Client: Which surface of the target does the binder cover?

Consultant: Mainly a set of strands and their adjoining loops on a PRC-barrel domain-containing protein from Evansella. Two binder strands pair with target strands, while two helices lie alongside. All structures and outcomes here are computed predictions, untested by experiment.

Client: Here is the target, possibly one domain of the protein: MRTFEKVRGAPVFFANNENQAGYIADIVFSFKEAKIAGYWVHTKRWWSKKRFLSLNRAVHEPGGAISAESEAFLERAPKECSRFSDGKKRILGTLLLNEAGSVIGLVEDVYYLPETGMIVGYELTEGLFADFQKGIKVIKPKIPVEIKGRTFIVRTDL

The starting minibinder is: MRKILLLVINGQVLGIVIFDSKEKKRKALDMKENAIKKVEETGDYEKYKEDFEKKLEEFREKNQ

Predicted structure:
């Protein structure tokens, strides 16, 4: 299981080159599949629009580096995708509201499975939310969480 | 302080965990990771959604 915060800045290597080729600048989310599609890679070729590494072509090394067979696997951004941390459709900073419209939290990280891109969960910073519980609290949404643009809306007994 | 974990499967929020320790966060994520892997193995989302919701309730009870 990986997170955006821990994978961001990870060194990138290509086969046949022992020198670091670049680093992970971002992760790329697919709206169509609701999954992590791959990585946005920064290399010396800063002018290139071919910066997307598909997840199925990425090798996750034990030390945290990302490798791929060839730099030719870098592609243009896929359609119906967005970077997690940058752009108009970014998931970073998505608001979580309660039914009353109070901000409960903001998305700061994502947990995903690197083998498939399946999202395990989102981690949020605590907002001005004054849910006074000590220890752990588990809430099951009574109605599916509503999404309006970059906002999650939760109906809860809180 | 506290943080919030939205536990999701297939784009749906199944649970909201408010926690004050990294240990409790890790346990919740591990349960969710196992549920996702079972869905991927079997393709039976509704069965493993039920199993996950049951385990999430057990987790809540154990950690109160």
């Amino acid at each position: 299981m990986r997170t955006f915060e821990k994978v961001r800045g990870a060194p990138v290597f290509f086969a046949n080159n022992e020198n670091q080729a670049g680093y992970i600048a971002d992760i790329v989310f697919s709206f169509k599949e609701a999954k992590i599609a791959g990585y946005w890679v920064h290399t010396k070729r800063w002018w290139s629009k071919k910066r997307f590494l598909s997840l199925n072509r990425a090798v996750h090394e034990p030390g945290g580096a990302i490798s791929a067979e060839s730099e030719a696997f870098l592609e243009r951004a896929p359609k119906e995708c967005s970077r997690f941390s940058d752009g108009k459709k970014r998931i970073l900073g998505t608001l979580l509201l309660n039914e009353a419209g109070s901000v409960i939290g903001l998305v700061e990280d994502v947990y995903y499975l690197p083998e498939t891109g399946m999202i395990v969960g989102y981690e949020l910073t605590e907002g001005l939310f004054a849910d006074f519980q000590k220890g752990i609290k588990v809430i099951k949404p009574k109605i599916p969480v509503e999404i309006k643009g970059r906002t999650f809306i939760v109906r809860t007994d809180l | 302080m506290r943080k919030i974990l939205l536990l999701v499967i297939n784009g749906q929020v199944l649970g909201i965990v408010i926690f004050d320790s990294k240990e409790k966060k890790r346990k919740a994520l591990d349960m969710k990771e196992n549920a996702i892997k079972k869905v991927e193995e079997t393709g039976d989302y509704e069965k493993y959604k039920e199993d996950f919701e049951k385990k999430l309730e057990e987790f809540r009870e154990k950690n109160q």

Each variant builds on the reference, the best design so far. Are R2H and L14F predicted to improve binding?

Consultant: No, they make predicted binding worse, and the model cannot place the binder reliably. In the reference, binder R2 lies against target E126, Q133 and K134, hydrogen bonding to the Q133 backbone. Histidine may lack the reach, though binder L14, which only grazes the target, changes too.

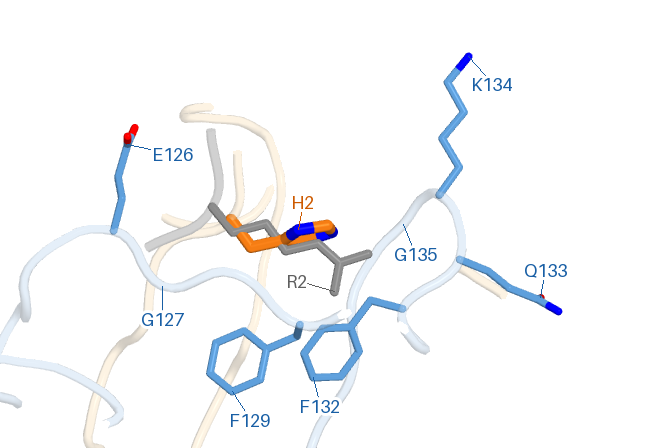
R2H near target E126, Q133 and K134, with the old side chain gray, the new one orange and target residues blue. The close-ups each come from a single predicted structure, whose polar contacts are dashed; the text goes by what most predictions agree on, which may be fewer bonds.

Client: Is L5W a predicted upgrade?

Consultant: No, a large downgrade, with no dependable binding arrangement. Binder L5, on the first strand, only brushes target G121, Y122 and E123. Tryptophan's bulky rings may crowd the strand pairing.

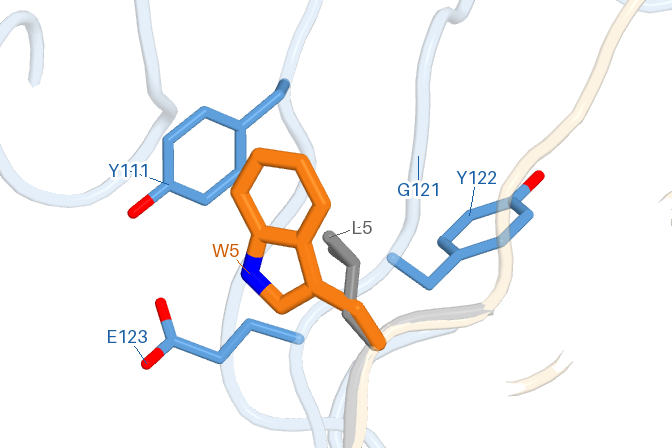
L5W with target Y111, G121, Y122 and E123.

Client: Would you label K24L with E57D a predicted gain, loss or neutral?

Consultant: A gain, and the new reference. On the first helix, binder L24 keeps lysine's contact with target I136, plausibly a better match for that nonpolar side chain. On the second, D57 forms a salt bridge with target K140, where E57 has no lasting contact. Either change could be responsible.

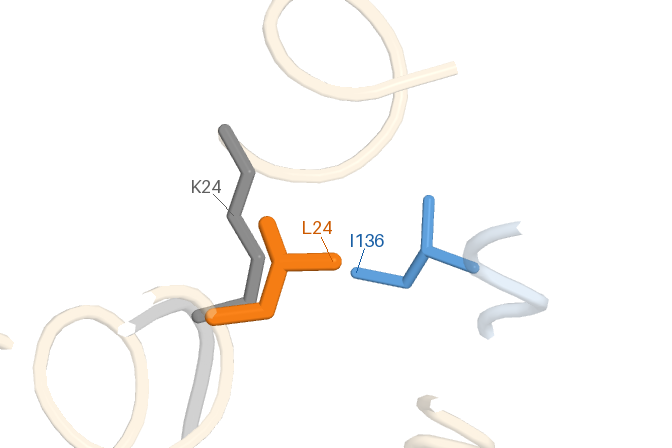
K24L beside target I136.

Client: Is the variant with L6M, V13M, V17L and D57K expected to bind more strongly?

Consultant: No, far more weakly, and its placement is uncertain. Binder L6 normally rests on target Y122, L124 and F152, V13 on V145, and V17 on I136. All those hydrophobic contacts are reshaped at once, while D57K puts a positive charge where the salt bridge to target K140 needs a negative one.

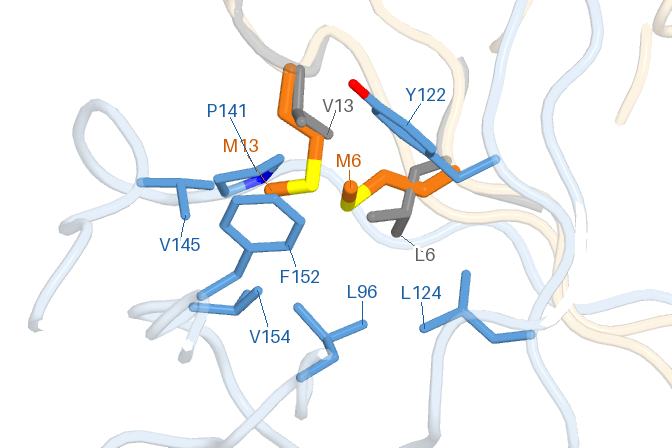
L6M and V13M among target Y122, L124, V145 and F152.

Client: Does I16F make the binder stickier in the model?

Consultant: No, much less sticky, with no convincing fit. Binder I16, on the second strand, pairs its backbone with target I139 and nestles against P141 and V154. Phenylalanine is also hydrophobic, so size or shape is the likely problem.

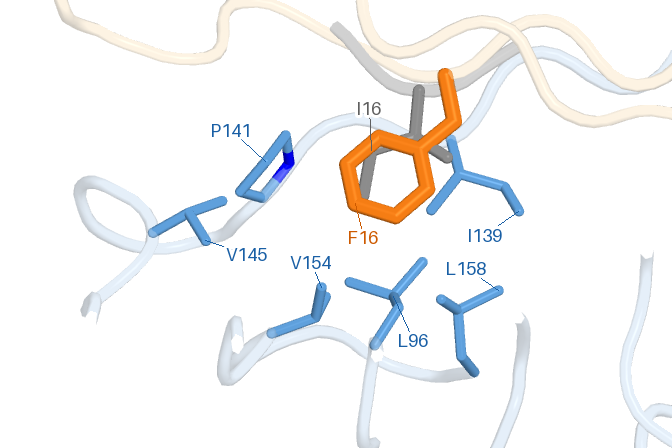
I16F with target I139, P141 and V154.

Client: Does V8Q improve predicted binding?

Consultant: No, it's roughly neutral, so the reference stays. Binder Q8 keeps the backbone hydrogen bonds to target V120 and touches I119 instead of G121 and Y122. Backbone pairing may matter more here than a hydrophobic side chain.

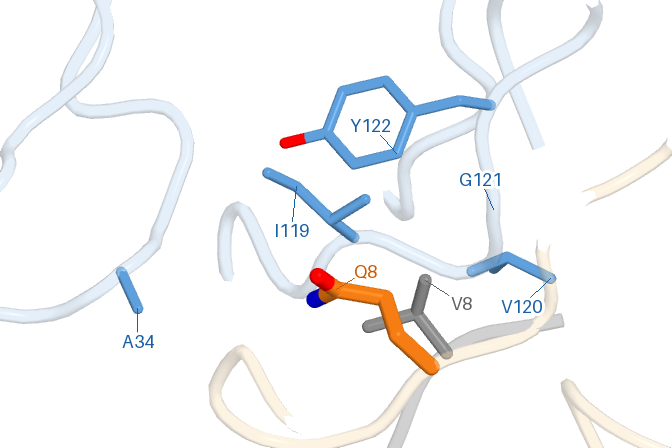
V8Q beside target I119, V120, G121 and Y122.

Client: Are V13A, K25S and R60M together a predicted upgrade?

Consultant: No, a large downgrade, leaving no trustworthy complex. Binder K25 supplies a salt bridge to target E123 and a hydrogen bond to Y111, which serine is probably too short to reach. Binder V13 and R60 touch target V145 and V138 respectively, so the blame may be shared.

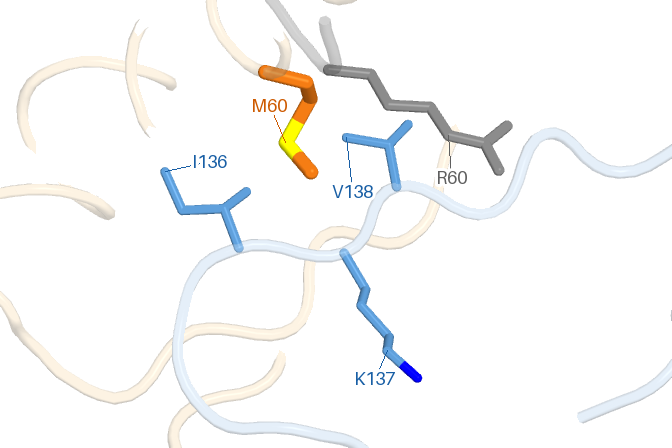
R60M near target I136, K137 and V138.

Client: How does the prediction label G15A with E53Q?

Consultant: A loss. Binder position 15, on the second strand, skims target I139 and P141 either way. Q53 gains a hydrogen bond with target K140, but binder L56 loses its contacts with V138 and K140. That trade may be unfavorable.

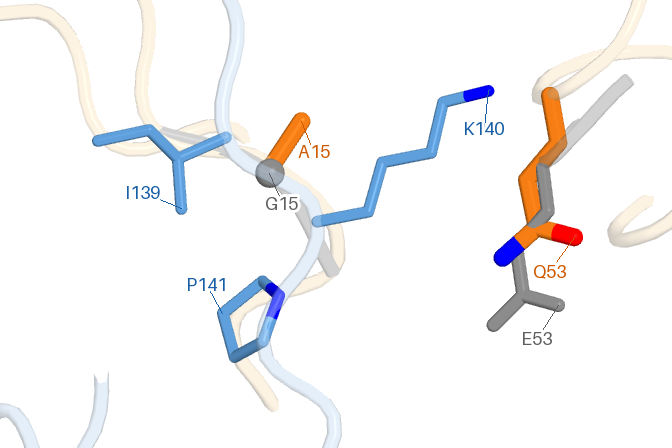
G15A and E53Q around target I139, K140 and P141.

Client: Do L6K, F19N and F59I give a stronger predicted binder?

Consultant: No, a far weaker one that the model cannot dock with confidence. L6K brings a charge to a position facing nonpolar target L124 and F152, which is probably costly. But the binder also loses the rings of F19, near target G135, and F59, against I136 and V138.

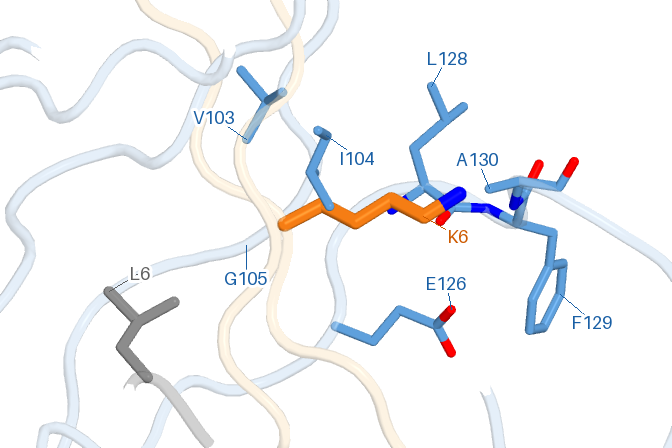
L6K laid onto the earlier design's pose, with target I104, E126 and F129.

Client: Is the binder modelled as stickier with G15I, I16V, V17G and Q64D?

Consultant: No, much less sticky, with no reliable placement. Position 15 gains bulk, 16 shrinks beside target P141 and V154, and 17 loses the side chain touching target I136. Glycine also tends to destabilize strands, so the second strand may suffer. Terminal Q64 has little contact to lose.

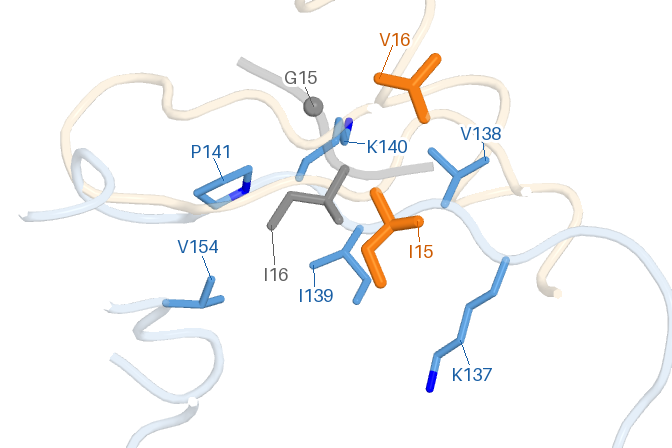
G15I and I16V laid onto the earlier design's pose, with target I139, P141 and V154.

Client: Do V8Q, F59L and Q64N improve predicted binding?

Consultant: Yes, and this becomes the reference. Binder Q8 adds a hydrogen bond to the backbone of target I119. L59 keeps target V138 but leaves I136, which N64 now touches while hydrogen bonding to the K137 and V138 backbone. Since V8Q alone is neutral, the benefit probably involves the other changes.

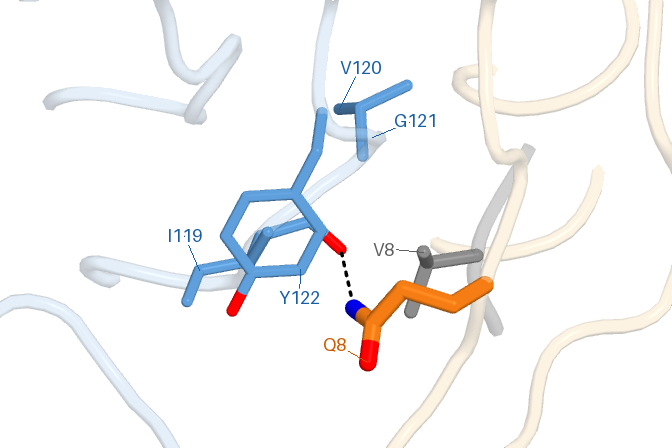
V8Q with target I119, V120 and Y122.

Client: Is the combination of L6I, L14F, I18L and R60K a predicted upgrade?

Consultant: No, a large downgrade, and the binding arrangement is unresolved. Binder L6 sits against target L124 and F152, and I18 against F132 and K137. Exchanging leucine and isoleucine moves a branch point, which may spoil a close fit. L14F near target P141 and R60K at V138 could also contribute.

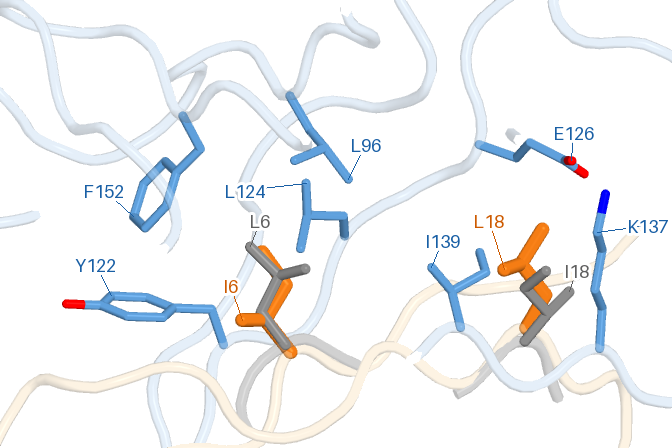
L6I and I18L with target L124, K137, I139 and F152.

Client: Is K32H a gain, a loss or neutral in the model?

Consultant: A gain, and it is carried forward. Both side chains, on the binder's first helix, lean on target V120. Elsewhere, binder I4, L5 and L6 pick up target L124, Y111 and Y122 respectively, though some other contacts lapse. The compact ring may let the first strand settle closer.

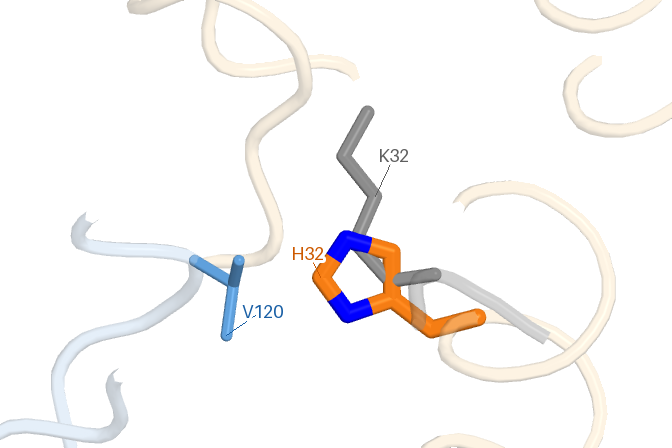
K32H against target V120.

Client: Is N63I expected to bind more strongly?

Consultant: No, far more weakly. Near the end of the second helix, binder position 63 switches from target K137 to I136. That looks a reasonable hydrophobic match, but binder I4 loses target F132 and I16 loses P141. The contacts don't fully explain so large a drop.

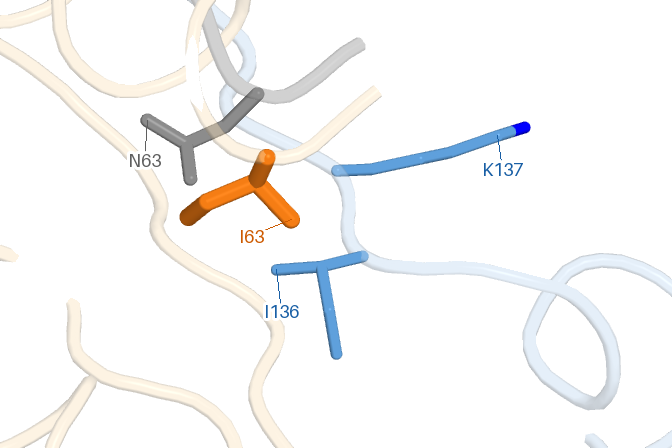
N63I beside target I136 and K137.

Client: Do I16T, E33I, E40I and L59M make the modelled binder stickier?

Consultant: No, much less sticky, and the binder shifts. T16 loses the pairing with target I139 and the contacts with P141 and V154, while M59 lets go of V138. Binder I33 still touches target M1, and I40 finds no steady partner. Polar threonine may suit that nonpolar site poorly, but it isn't tested alone.

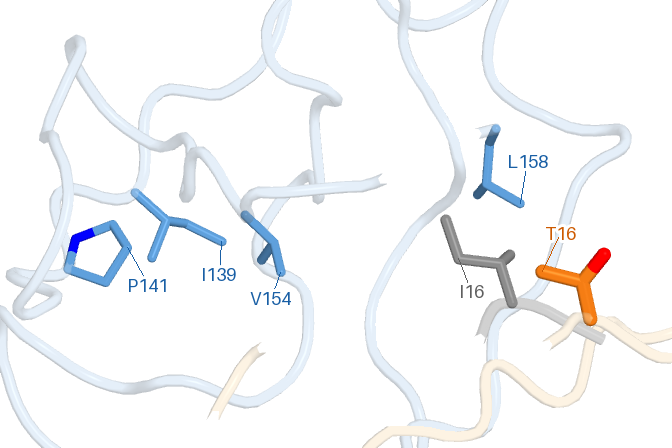
I16T with target I139, P141 and V154.

Client: Do L14P, G15A, A35F and E53Q improve predicted binding?

Consultant: Yes, giving a new reference. Binder P14 and A15 only graze the target around P141, F35 makes no stable contact, and Q53 touches K140 as E53 does. Binder I4 trades target F132 for I104 and F129. Proline might stiffen the loop and phenylalanine support the fold, but that is inference. G15A with E53Q is a loss in the earlier setting, so context seems to matter.

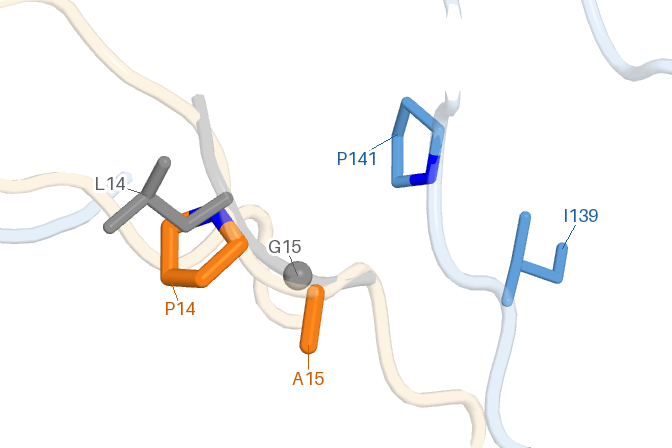
L14P and G15A near target I139 and P141.

Client: Are L5V, Q8N, I18L and I36F a predicted upgrade?

Consultant: No, a downgrade. Binder V5 loses target Y111, and L18 keeps its backbone pairing with K137 but stops packing against it. N8 adds a hydrogen bond to target I119, and F36 reaches L113 and M118. These additions apparently don't offset the losses, which include binder K3's salt bridge to target E123.

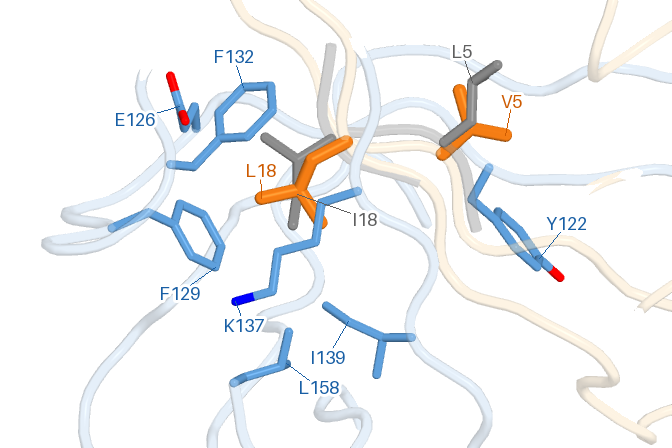
I18L and L5V with target Y122, F129, F132, K137 and I139.

Client: What is the predicted label for A15G, H32K, Q53E and R60E?

Consultant: A large loss. Of the reversions, binder G15 and K32 keep the same contacts, while E53 loosens from target K140. E60 reverses a charge and moves from target I136 to K137 and V138. Binder I4 and I18 both lose target F129, which may matter, but no single change can be blamed.

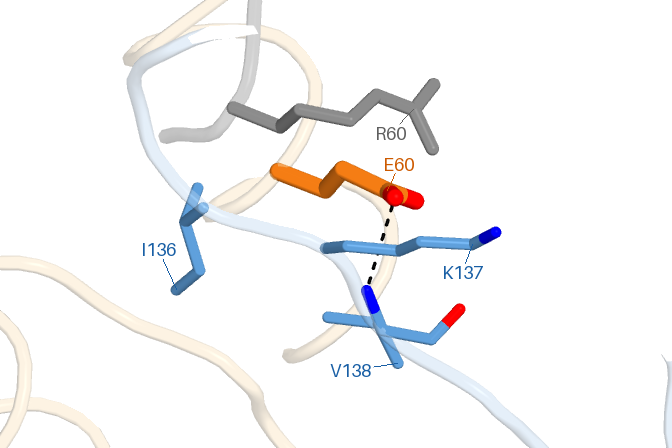
R60E beside target I136, K137 and V138.

Client: Which design is best overall?

Consultant: The one carrying V8Q, L14P, G15A, K24L, H32 from K32H, A35F, E53Q, E57D, F59L and Q64N. It has a confidently modelled interface and is predicted to bind far better than the start: MRKILLLQINGQVPAIVIFDSKELKRKALDMHENFIKKVEETGDYEKYKEDFQKKLDELREKNN

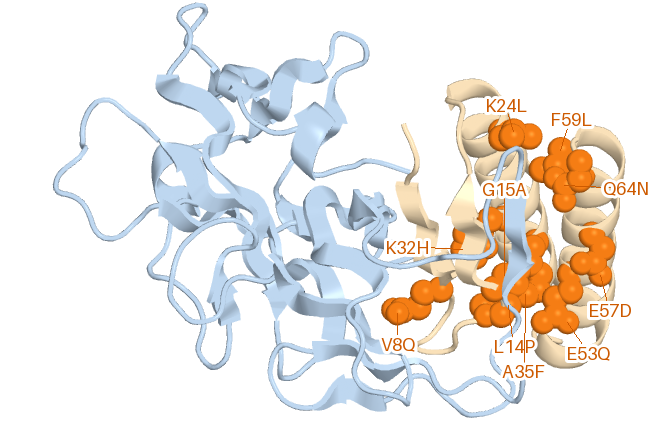
The final complex, with the target pale blue, the binder pale orange and side chains that differ from the start as orange spheres.

Client: What does this target want from a binder?

Consultant: The predictions favor two paired strands: binder I4, L6 and Q8 along target L124, Y122 and V120, and binder I16, I18 and D20 along target I139, K137 and G135. They favor medium-sized aliphatic side chains at binder positions 4, 5, 6, 16 and 18, although position 8 accepts glutamine.

Around that core, the favored design matches charges: binder R2 to target E126, K3 to E108 and E123, K25 to E123, and D57 to K140. Binder V17, L24 and L59 cover target I136, and histidine is preferred to lysine at 32, against target V120.

The clearest things to avoid are tryptophan at binder position 5, phenylalanine at 16 and isoleucine at 63, each strongly disfavored alone. Replacing L6 or shortening K25 also looks risky, though that evidence comes only from combined changes.